# Designing a minibinder against a Hymenobacter sorting-domain protein

The target is a T9SS type A sorting domain-containing protein from Hymenobacter, possibly just one domain of it.

Target sequence: MVSGSMSARTALATAAPTASGATKAQAELQLFPNPTTADRIELVLQTASEQPATIRLFDVTGRLMHQETVRLYSGSNQLHLVPAKTLPAGIYQLSVAEFGLSQKLVIK

Starting 67-residue minibinder: MTIDEFVASLSPEDRERFERAVAKYGKGIDPEELRRAFDERLRNFEEAGLSIEEMLNDQIFFLELLN

Predicted starting complex, target first:
Amino acid sequence: MVSGSMSARTALATAAPTASGATKAQAELQLFPNPTTADRIELVLQTASEQPATIRLFDVTGRLMHQETVRLYSGSNQLHLVPAKTLPAGIYQLSVAEFGLSQKLVIK
Amino acid sequence: MTIDEFVASLSPEDRERFERAVAKYGKGIDPEELRRAFDERLRNFEEAGLSIEEMLNDQIFFLELLN
Repeated sequence: MVSGSMSARTALATAAPTASGATKAQAELQLFPNPTTADRIELVLQTASEQPATIRLFDVTGRLMHQETVRLYSGSNQLHLVPAKTLPAGIYQLSVAEFGLSQKLVIK
Repeated sequence: MTIDEFVASLSPEDRERFERAVAKYGKGIDPEELRRAFDERLRNFEEAGLSIEEMLNDQIFFLELLN
């Protein structure tokens, strides 16, 4: 267990070390416009890696209003959400599960 | 489940994370109102099938919404 000992290999995990999963919370979420209308729910996810993202929309009481899974690519990803039913005016929470991101969405 | 049961189910790291969020964002909120809101949201999250990690993230965000 000398040089390059198992601990070094284990700690490194390889040349794409700790970032190999690329699922670390290295993403940014922006909602524009916000406030918006129920037919203009738009967001930009900025990420360093290619991976799936599960986008959820909850009302203030935690009821799930919309969920969709999309594939993200490195860089800027613009998405347009179309919930099955038009959301009433109010405050909602938009979450991206894989990154632990959330933002307030206001529907006017 | 109740917010007390939820917190008891968290790892020590996640419990600390939740407690920090409550301290930062929960000031000035009636504790009983906050507890009721947490309980209601947890019931809905359970019904939606969210994992404990997802529920934690969403409860912390709810605290941020209150500010």

The target's site includes strand residues R56, F58, I91 to Q93 and S102 to K104, plus the loop from D59 to L64. Initially, the binder's helix 3 lies against that loop, while helix 4 meets the strands. All structures here are models, and every binding effect is predicted from them rather than measured.

Each mutant is compared with the parent sequence, the best design so far.

## 1. D58T

Replacing D58 in binder helix 4 with threonine sends computed binding sharply up, and this mutant becomes the parent sequence. Aspartate hydrogen-bonds to target Q93, which threonine only grazes. However, binder A48 and F62 gain contact with target F58, and F62 also reaches target D59. Removing a charge beside an aromatic ring may let the surfaces settle together.

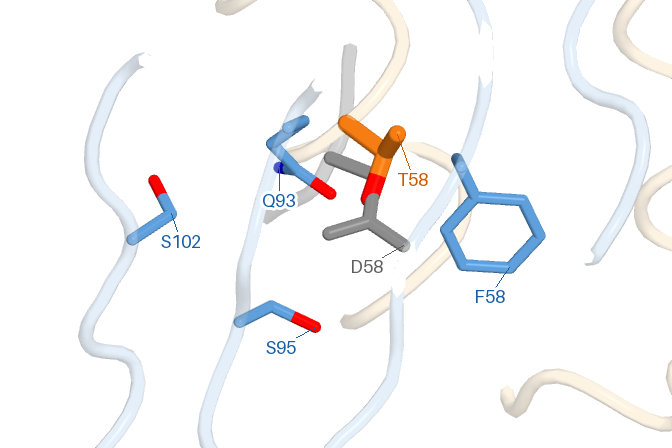
D58T near target F58 and Q93, with the old side chain gray, the new one orange and target residues blue. Each close-up shows one of several predicted models, with close polar atoms joined by dashes; the description keeps to bonds found in a majority of the models.

## 2. A37M, E40L and F62Q

Computed binding goes up with A37M, E40L and F62Q, and all three are carried forward. In helix 3, position 37 makes no lasting target contact, and L40 rests on target T61 as glutamate did. In helix 4, F62 lay against target F58, D59, V60 and Q93; glutamine keeps the V60 contact and hydrogen-bonds to Q93 and the D59 backbone. These bonds plausibly help, though this mutant cannot apportion credit.

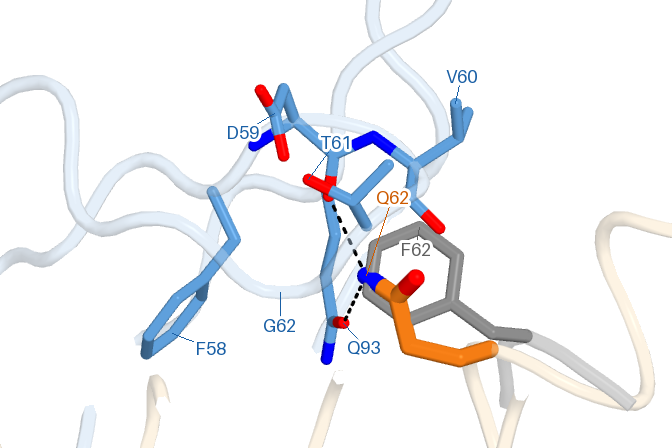
F62Q beside target D59, V60 and Q93.

## 3. T58N

With T58N, computed binding goes up, giving a new parent sequence. Threonine leaned on target F58, whereas asparagine restores the hydrogen bond to target Q93. A neutral amide seems to offer the original aspartate's bond without the cost of burying a charge.

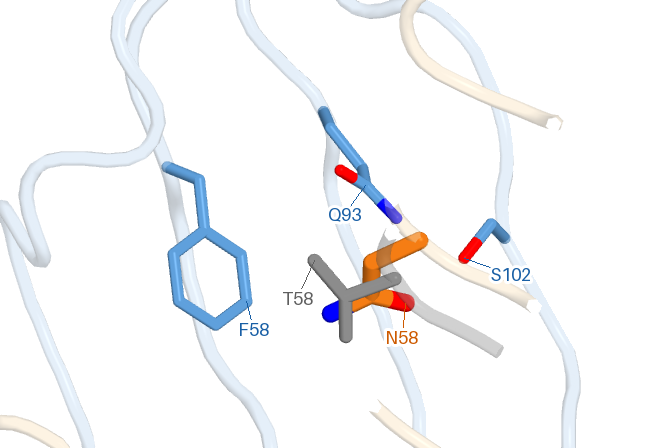
T58N with target F58 and Q93.

## 4. L50Y and F61T

Together, L50Y and F61T drive computed binding far down, so the parent sequence stays. Binder L50, in the loop between helices 3 and 4, normally touches target R56 and F58. Binder F61, in helix 4, covers target Q93 and S102 to K104. The mutant has no reliable modelled placement, so its contacts cannot tell us which replacement is responsible.

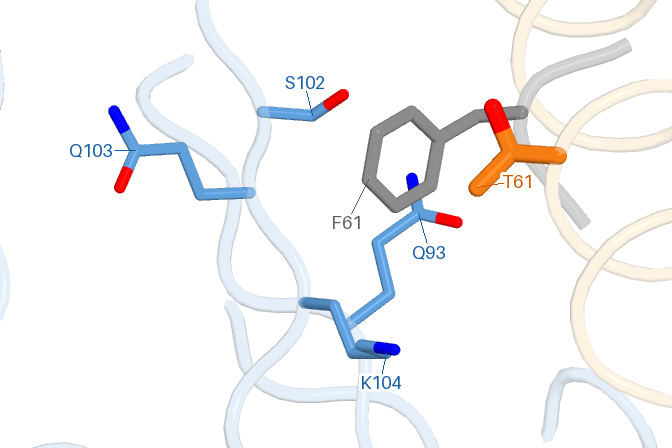
F61T with target Q93, S102, Q103 and K104.

## 5. Q62F

Q62F takes computed binding steeply down and is discarded. Phenylalanine cannot make glutamine's hydrogen bonds to target Q93 and the D59 backbone, and it only brushes V60. Binder F61 also loses target K104, and binder L65 loses target I91. This isolated reversal suggests that polar pairing at position 62 helps seat helix 4.

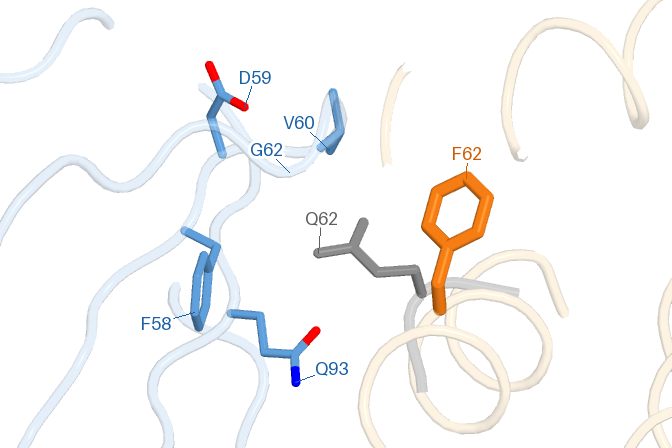
Q62F beside target D59, V60 and Q93.

## 6. I29V

After I29V, computed binding is essentially unchanged, and the parent sequence is retained. Neither side chain at this binder loop position contacts the target consistently, so trimming a carbon probably matters little.

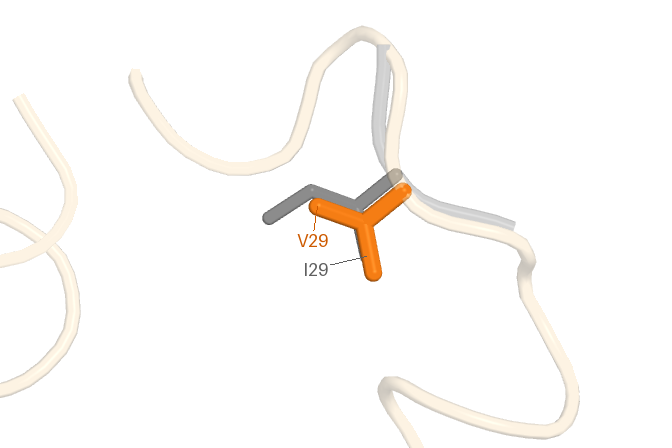
I29V, with no target residue close enough to draw.

## 7. F45Y, N58T and F61Y

Combining F45Y, N58T and F61Y brings computed binding down a long way, and none is kept. Y45, in helix 3, still meets target F58 and G62. Y61 stays on target Q93, S102 and Q103 and hydrogen-bonds to the K104 backbone. T58 trades the Q93 bond for contact with target F58, and binder Q62 loses target V60.

Reversing mutant 3 probably explains part of the drop. The added hydroxyls may also be costly to bury, but neither is tested alone.

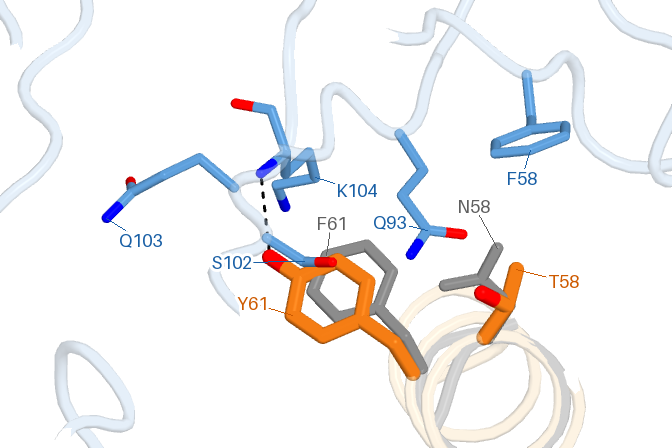
F61Y and N58T near target F58, Q93 and K104, with the old binder laid onto the new pose.

## 8. L40I, F61M and L65I

Computed binding goes down with L40I, F61M and L65I, leaving the parent sequence in place. I40 preserves the contact with target T61. In helix 4, M61 keeps target Q93 and S102 but loses Q103 and K104, while I65 keeps K104 but loses I91. Thinner coverage of the strands likely outweighs a new contact between binder L66 and target V60.

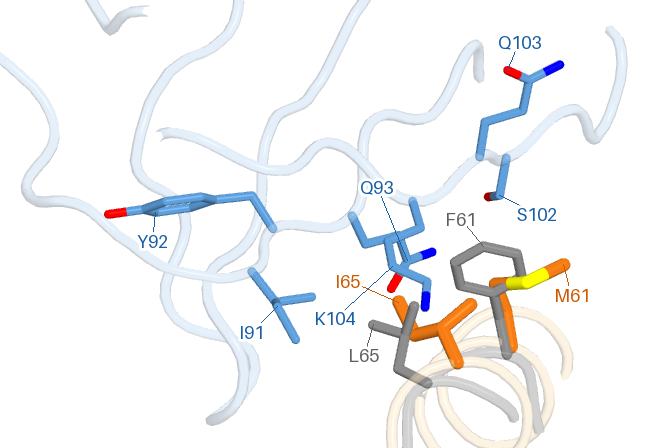
F61M and L65I with target I91, Q93 and S102 to K104.

## 9. N58S

N58S leaves computed binding about level, so asparagine stays. Serine also hydrogen-bonds to target Q93, supporting the idea that a small, neutral partner for Q93 suits this position. Threonine has a hydroxyl too, but its branched shape may hinder that bond.

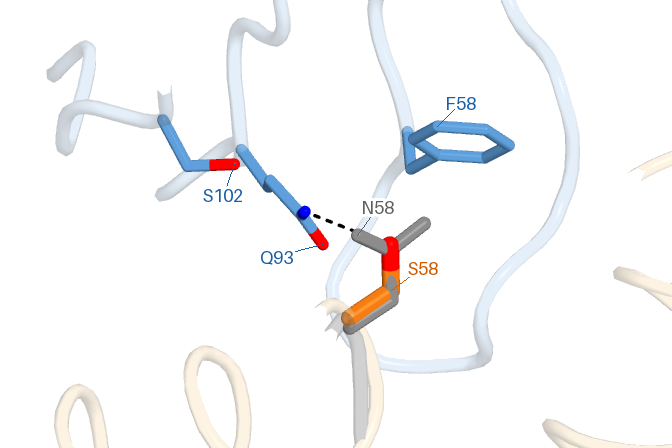
N58S with target F58 and Q93.

## 10. A48V, Q62N and L65Q

The replacements A48V, Q62N and L65Q move computed binding down and are not adopted. V48, in helix 3, keeps target L64 and adds R56, but binder L50 loses target F58. The shorter N62 still bonds to target Q93 but misses D59 and V60. Polar Q65 loses target I91 and scarcely reaches K104. Any of these losses could contribute.

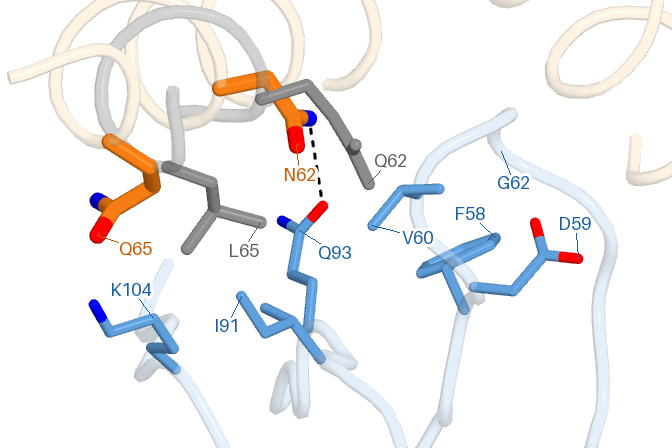
Q62N and L65Q with target D59, V60, I91, Q93 and K104.

## 11. F45M

F45M pulls computed binding down heavily, and phenylalanine is retained. The binder's ring sits against target F58 and G62; methionine loses F58 and hardly meets G62. A broad, flat side chain seems suited to lying against both an aromatic ring and a glycine's exposed backbone, and hydrophobicity alone appears insufficient.

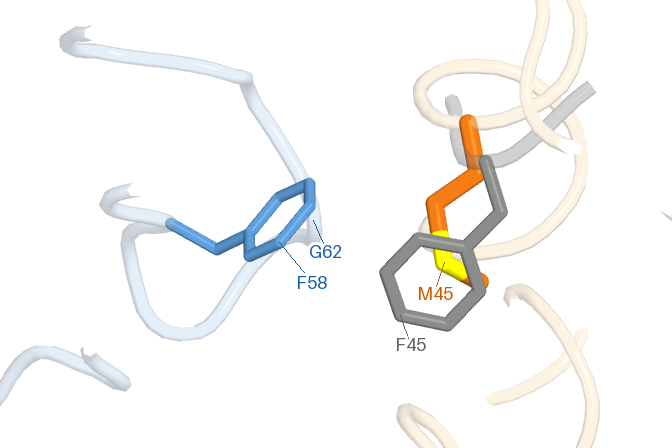
F45M beside target F58 and G62.

## 12. E64S and L65F

With E64S and L65F in helix 4, computed binding goes up, and both enter the parent sequence. Binder position 64 has no persistent target contact before or after. F65 keeps leucine's contacts with target I91 and K104 and extends to V60, Y92 and Q93, while binder N58 now also nestles against Q93. The ring's wider coverage is the likelier cause, although E64S may contribute.

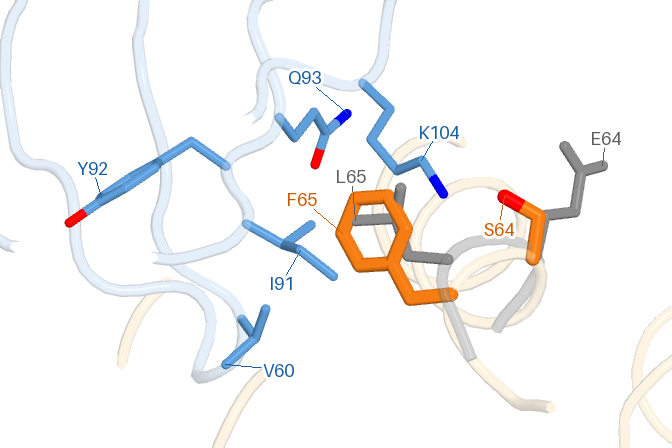
L65F and E64S with target V60, I91, Y92, Q93 and K104.

## 13. R41V and N44R

Computed binding goes far down when helix 3 takes R41V and N44R, so neither is kept. V41 touches target T61 and G62 but lacks arginine's hydrogen bond to the V60 backbone. R44 preserves asparagine's bond to the T61 backbone and bonds further with T61, yet brings positive charge close to target R63. Binder L40 and A48 also lose target T61 and L64, respectively. The missing bond and charge repulsion are both plausible causes.

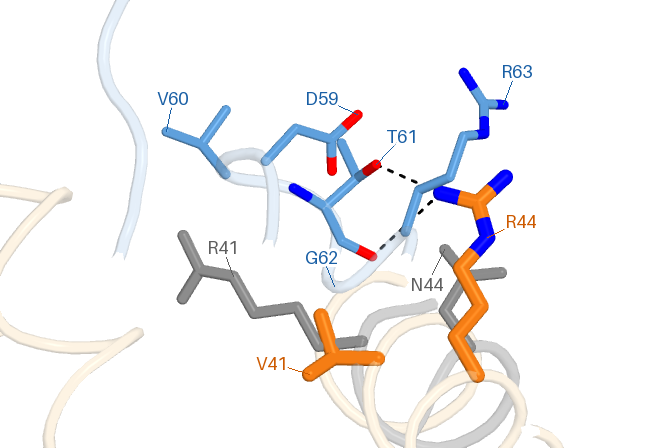
N44R and R41V along target V60, T61, G62 and R63.

## 14. L50Y

On its own, L50Y sends computed binding steeply down and is rejected. As in mutant 4, no dependable pose emerges. Tyrosine may be too bulky for leucine's place against target R56 and F58, but there are no contacts to confirm this. The earlier drop therefore says little about F61T.

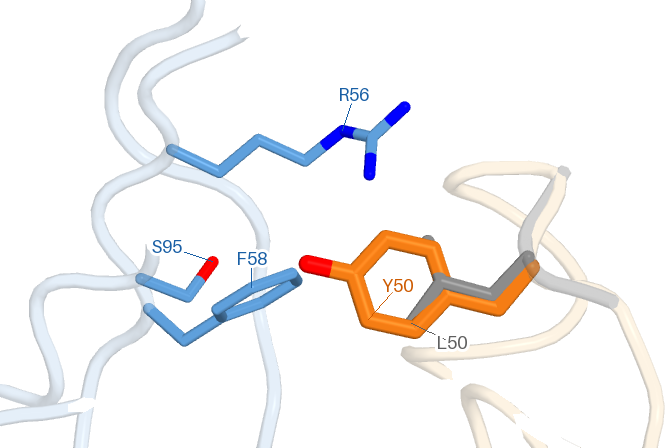
L50Y near target R56 and F58, with the mutant laid onto the earlier design's pose.

## 15. N44R, N58M and F61A

N44R, N58M and F61A produce a large step down in computed binding, and the parent sequence stands. R44 again approaches the like-charged target R63. M58 touches target F58 and Q93 without a hydrogen bond. A61 only skims Q93, giving up the ring's contacts with target S102 to K104, and binder F65 loses target V60. Each replacement has a plausible cost, but they cannot be separated here.

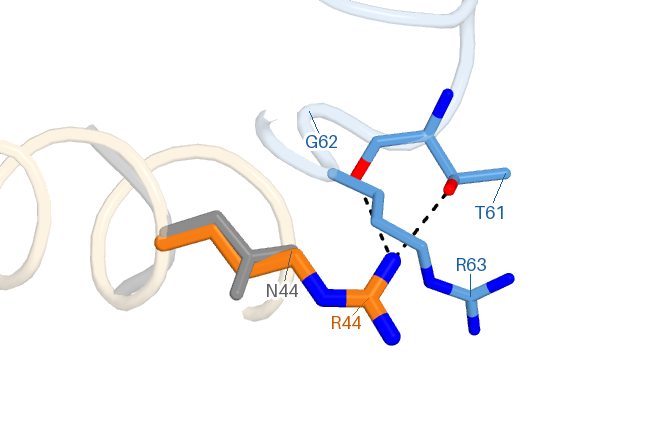
N44R beside target T61, G62 and R63, with the old binder laid onto the new pose.

## 16. E54M

Computed binding holds roughly steady with E54M, which is not carried forward. Glutamate in helix 4 forms a salt bridge with target R56, while methionine only lightly touches target R56 and A97. The bridge apparently adds little, perhaps because water competes for both charges.

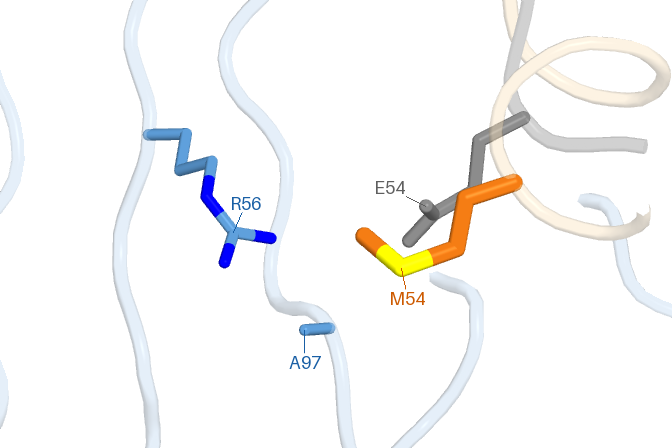
E54M with target R56 and A97.

## What this target wants

Mutant 12 is the best design, carrying A37M, E40L, D58N, F62Q, E64S and L65F. Its modelled interface is confident, and its computed binding is far above the starting design's.

Final sequence: MTIDEFVASLSPEDRERFERAVAKYGKGIDPEELRRMFDLRLRNFEEAGLSIEEMLNNQIFQLSFLN

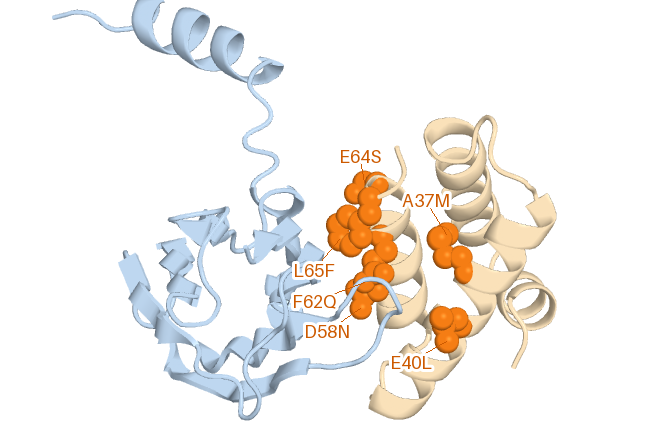
The final complex, with the target pale blue, the binder pale orange and side chains that differ from the start as orange spheres.

The predictions favor binder F45 and L50 around target F58, with neutral hydrogen-bonding side chains facing target Q93: asparagine or serine at binder 58, and glutamine at 62, which also reaches the target's D59 backbone. With evidence only from combined replacements, they also favor phenylalanines at binder 61 and 65 across the strands, and binder R41 and N44 bonding to the target loop's backbone.

They argue against methionine at binder 45, tyrosine at 50, aspartate or threonine at 58 and phenylalanine at 62. More tentatively, avoid smaller side chains at 61 and positive charge at 44, beside target R63. Binder positions 29 and 54 tolerate the replacements tried. Overall, the models favor broad hydrophobic coverage held in place by well-positioned hydrogen bonds.